# Nanobody swaps against a bacterial response regulator

Target, a bacterial response regulator: MKRVLMIDDEKEFCMVVKQNLEMKGDYRVDIATDGKSGIAAALHHKPDLILLDIIMPGMGGFDVLRELKNKRETTSIPVIMLTAVGSEEAKEKALGLYDEDYVVKPVLLSDLDAKIRTVLSRRF

Starting nanobody, numbered sequentially along the chain: QLQLVESGGGLVQAGGSMRLSCAASGTISSSYMGWHRQAPGKQRELVAKIYGYLVFQDDSVKGRFTISRDNTKNTVYLQMNSLKVEDTAVYYCAAERFPKGGNEYWGQGTQVTVSS

All structures and outcomes here come from computation, and none was measured in an experiment.

## Candidate 1

What does Y53N do in the binder's CDR2?

Prediction: The modelled interface deteriorates sharply. Y53 hydrogen-bonds to target D8, lies against F13, L82 and K105 through V107, and pairs its backbone with V107. With asparagine the binder cannot be placed reliably, perhaps because a short polar side chain fills this largely nonpolar site poorly.

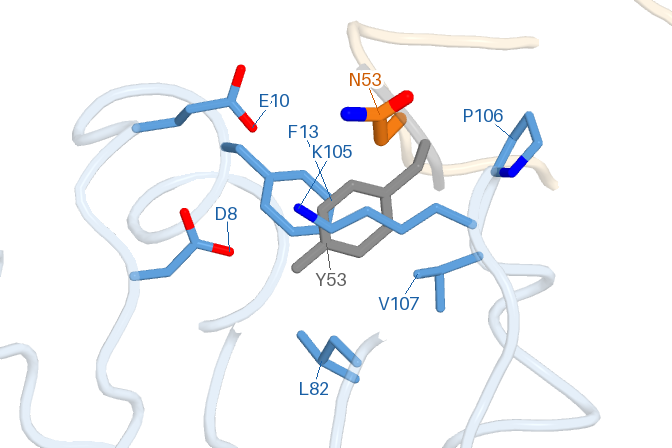
Y53N, with the old side chain gray, the new one orange, and target residues including D8, F13 and K105 blue. Each close-up shows one of several predicted models, with close polar atoms joined by dashes; only those that persist from model to model count as bonds in the text.

## Candidate 2

How does the starting design respond to Y51K in CDR2?

Prediction: Computed binding goes far down. Y51 rests on target F13 and V16, and the lysine variant has no dependable pose. A charge beside these hydrophobic residues is a plausible cause.

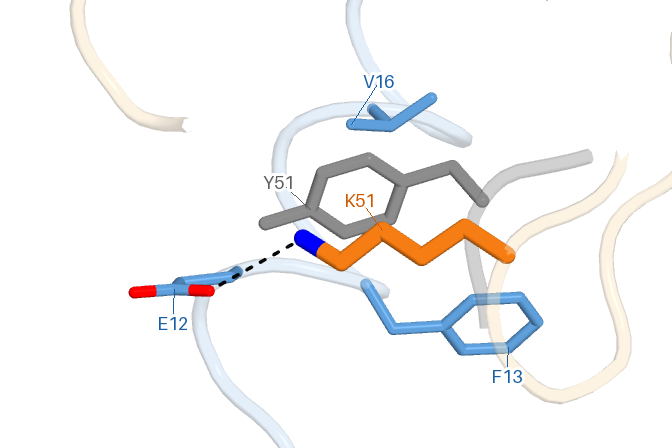
Y51K beside target E12, F13 and V16.

## Candidate 3

What follows from F56S+F98R, in CDR2 and CDR3?

Prediction: This is expected to be a much weaker binder. Binder F56 meets target N20 and L109, while F98 meets target E12 and V16. With both rings replaced by polar groups, no convincing complex emerges. Neither swap can be blamed alone.

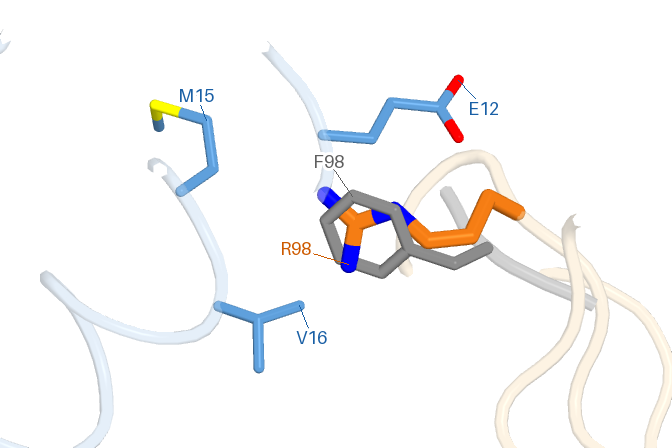
F98R near target E12, M15 and V16.

## Candidate 4

How does Y53F+V55I fare in CDR2?

Prediction: Predicted binding is essentially unchanged, and the start remains the running best. Lacking the hydroxyl, F53 loses the hydrogen bond to target D8 and the contact with L82. Binder position 55 keeps its backbone bonds to target V107 and L109, while its packing moves from V107 and L108 to P106 and L108.

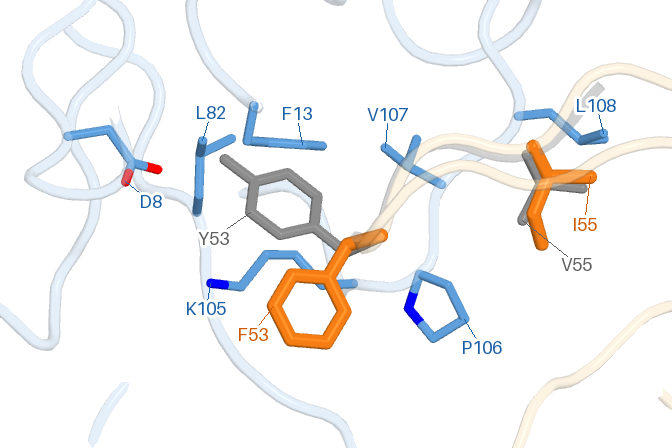
Y53F+V55I among target D8, F13, L82 and K105 through L108.

## Candidate 5

What about S30G+V55I, spanning CDR1 and CDR2?

Prediction: The modelled interface improves, and both swaps enter the running best. S30 only grazes target E12, and glycine makes no lasting contact. I55 again reaches target P106 and L108 with its backbone bonds intact. Its extra carbon may fit better, or glycine may relax CDR1.

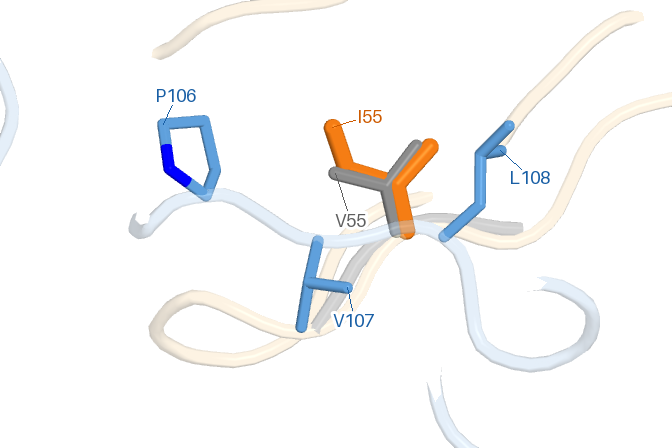
V55I against target P106, V107 and L108.

## Candidate 6

What happens when the running best receives Y53F+I55V?

Prediction: Predicted binding is reduced. F53 gives up target D8 and L82, and V55 trades target P106 for V107. Together with candidate 4, this suggests that the hydroxyl, the larger aliphatic side chain, or both are useful here.

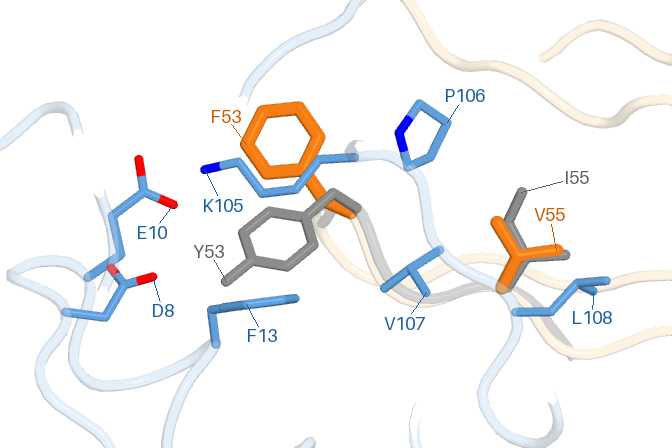
Y53F+I55V with target D8, F13 and K105 through L108.

## Candidate 7

Where does Y51I+Y53M lead?

Prediction: The pair is predicted to impair binding. I51 holds target V16 but loses F13, while M53 keeps target F13, K105 and P106 but loses D8 and L82. A new contact between binder F98 and target Q19 apparently cannot compensate.

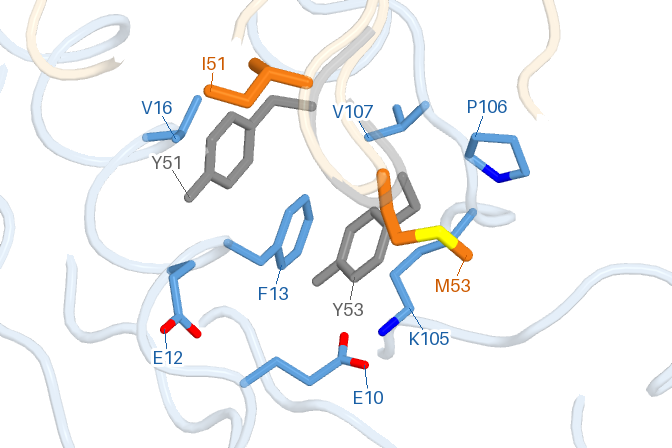
Y51I+Y53M around target F13, V16, K105 and P106.

## Candidate 8

What is the effect of F98N alone?

Prediction: Computed binding goes down. In the running best, F98 covers M15 and V16 on a target helix, whereas asparagine makes no stable contact. Losing that hydrophobic cover probably outweighs a new contact between binder framework residue K62 and target L108.

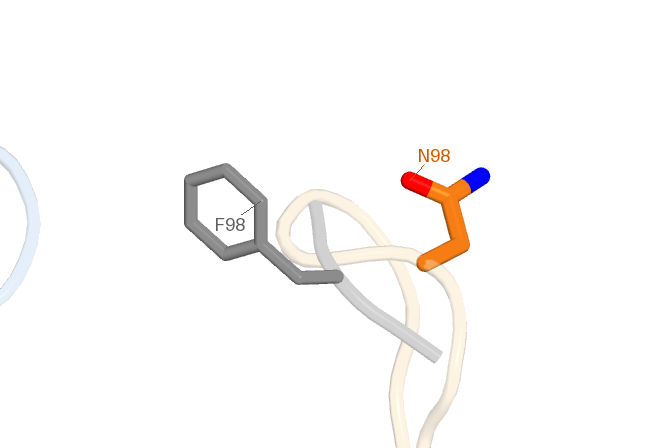
F98N, with the old binder superimposed on the new pose.

## Candidate 9

How does F56I affect the complex?

Prediction: Predicted binding is greatly improved, and I56 is carried forward. Isoleucine stays against target L109 but leaves N20, which binder L54 now touches. A smaller, branched hydrophobe may let CDR2 settle better, though these modest contact changes hardly explain so large a gain.

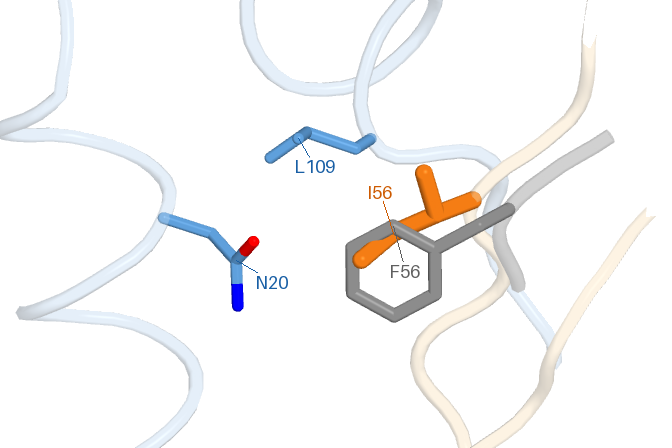
F56I next to target N20 and L109.

## Candidate 10

What comes of Y51A+F98L?

Prediction: The modelled interface deteriorates greatly. Both binder positions still touch target V16, but leucine loses the ring's contacts with target E12 and M15. Shrinking two side chains may leave this helix too thinly covered, although their separate effects are unknown.

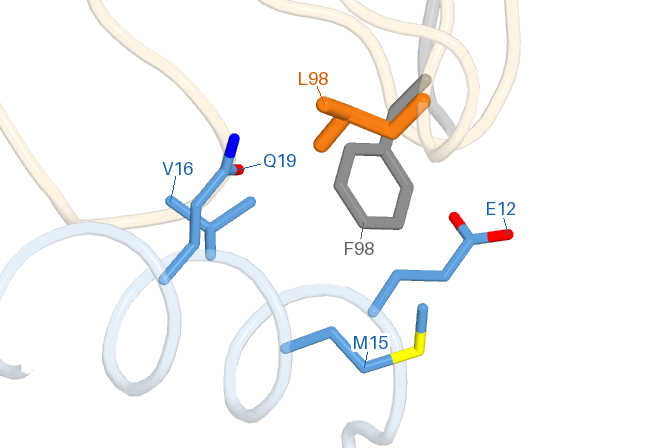
F98L facing target E12, M15, V16 and Q19.

## Candidate 11

What does L54V change in CDR2?

Prediction: The variant is expected to be a weaker binder. L54 spans target F13, V17, N20 and L109, while valine touches only V16 and L109. Both are hydrophobic, so the difference probably lies in reach and shape.

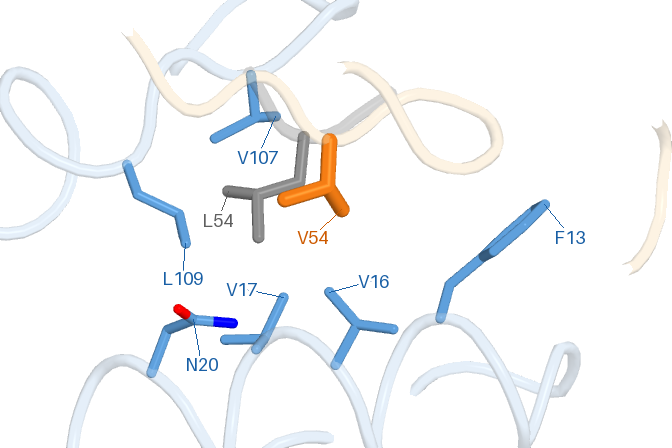
L54V amid target F13, V16, V17, N20 and L109.

## Candidate 12

How does I55E+F98L compare with the running best?

Prediction: Computed binding goes down steeply. E55 retains its backbone bonds and packing but puts a charge against nonpolar target P106 and L108, and L98 merely brushes target V16. Either could be costly. Elsewhere, binder L54 loses target N20, while binder K62 gains a hydrogen bond to target S110.

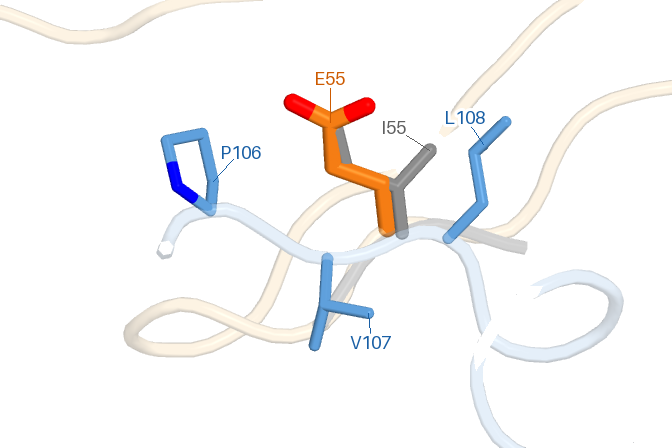
I55E alongside target P106, V107 and L108.

## Candidate 13

What results from L54S?

Prediction: This swap is predicted to impair binding severely, leaving no trustworthy pose. Serine is probably too short and polar to replace leucine among target F13, V17, N20 and L109, consistent with the milder loss for valine.

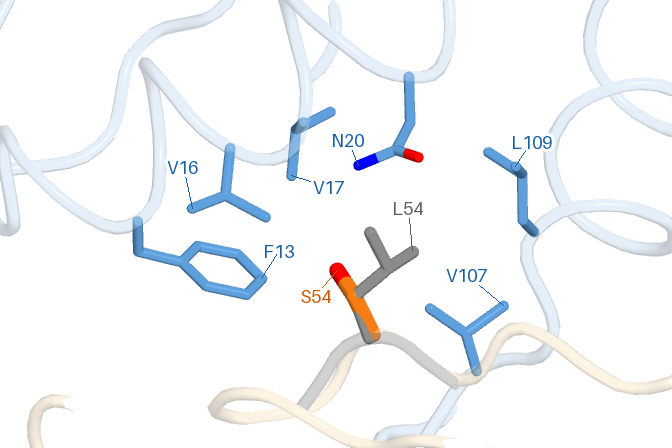
L54S, overlaid on the earlier design's pose, with target F13, V17, N20 and L109.

## Candidate 14

How does the binder fare with Y53L?

Prediction: Computed binding holds about level, and Y53 stays. In this running best, tyrosine already lacks its bond to target D8, and leucine reproduces its contacts with F13, K105 and P106 and its backbone bond to V107. Binder L54 trades target F13 for V107. Nonpolar bulk seems sufficient at position 53 in this setting.

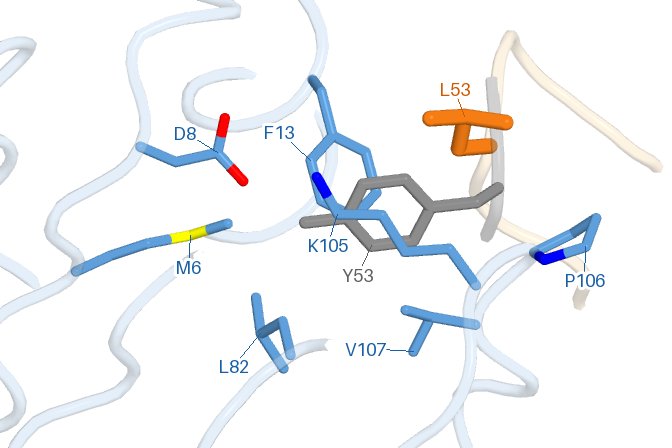
Y53L near target D8, F13, K105, P106 and V107.

## Candidate 15

What do the adjacent swaps Y51A+G52S do?

Prediction: This is expected to be a stronger binder, and it becomes the running best. A51 scarcely reaches target V16, but S52 lies against target E12 and F13, where glycine only skimmed F13. Binder G30 gains a backbone hydrogen bond to target E12, and binder Y53 meets target E10. The loops may be reseating, so with candidate 10 in mind, alanine alone cannot be credited.

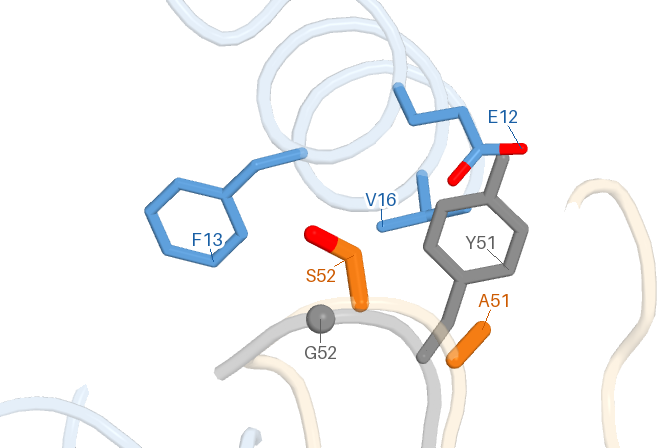
Y51A+G52S beside target E12, F13 and V16.

## Candidate 16

What is the effect of R97S+P99E in CDR3?

Prediction: Predicted binding is about the same, and neither swap is kept. Position 97 has no persistent target contact before or after, and glutamate loses only proline's faint touch on target Q19. Both seem peripheral.

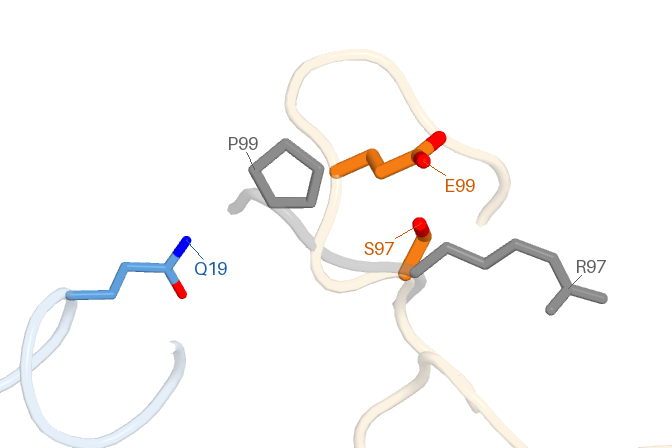
R97S+P99E with target Q19.

## Candidate 17

And F98N+N103P, also in CDR3?

Prediction: The modelled interface is about as good as before, and the running best stands. N98 loses target E12, M15 and V16, binder L54 loses target F13, and position 103 makes no lasting contact either way. The contacts do not explain why F98N is tolerated here but not in candidate 8. Proline or the intervening swaps might compensate.

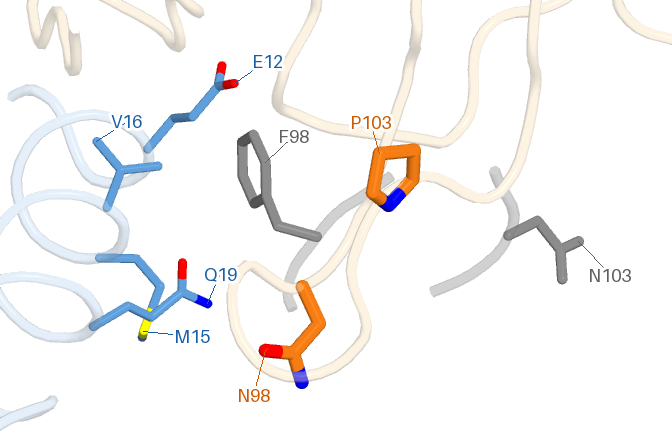
F98N+N103P with target E12, M15, V16 and Q19.

## Candidate 18

What happens with Y53R+I55Y?

Prediction: Predicted binding is reduced. R53 forms a salt bridge with target E10 but sits near the positive K105. Y55 adds packing against target V107, the backbone bonds persist, and binder F98 loses target M15. Repulsion or the bulkier ring may outweigh these gains and a few new contacts elsewhere.

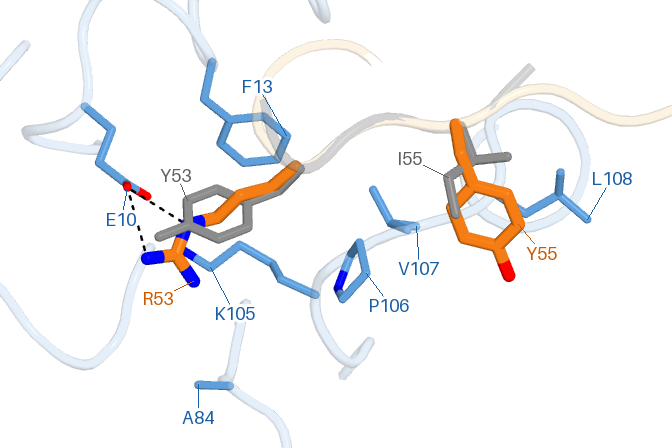
Y53R+I55Y among target E10, F13 and K105 through L108.

## What this target wants

The best design overall is candidate 15, which carries S30G+Y51A+G52S+V55I+F56I and is predicted to bind far better than the start.

Its sequence: QLQLVESGGGLVQAGGSMRLSCAASGTISGSYMGWHRQAPGKQRELVAKIASYLIIQDDSVKGRFTISRDNTKNTVYLQMNSLKVEDTAVYYCAAERFPKGGNEYWGQGTQVTVSS

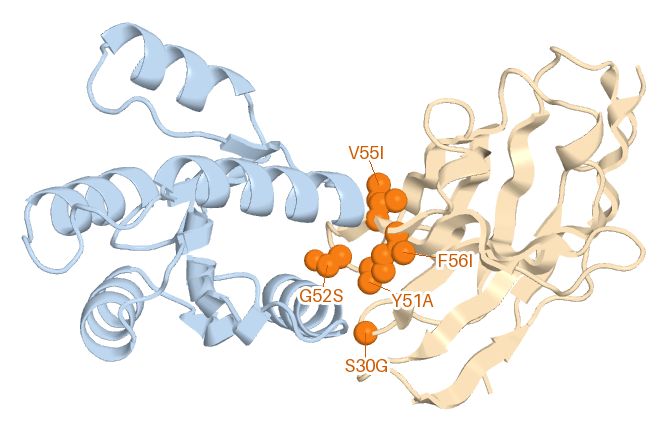
The final complex, with the target pale blue, the binder pale orange, and side chains that differ from the start as orange spheres.

The predictions favor an interface built on CDR2, with the backbone of binder positions 53 and 55 bonded to target V107 and L109. Position 53 suits a sizable, mostly nonpolar side chain such as tyrosine or leucine against target F13 and K105. Leucine is preferred at 54, bridging the target helix and L109, and isoleucine at 55 and 56, covering target P106, L108 and L109. Of the retained swaps, only F56I is shown to help by itself. G30 arrives with I55, and A51 with S52.

Around this core, binder Y32 touches target V16 and hydrogen-bonds to Q19 and N20, binder Q57 meets target L108, and binder K62 forms a salt bridge with target D111. Binder F98 covers target E12, M15 and V16, though its importance varies with context.

The predictions argue against shortening binder position 54 or placing asparagine at 53. They also caution against charges at 51, 53, 55 and 98, although only lysine at 51 is tested alone.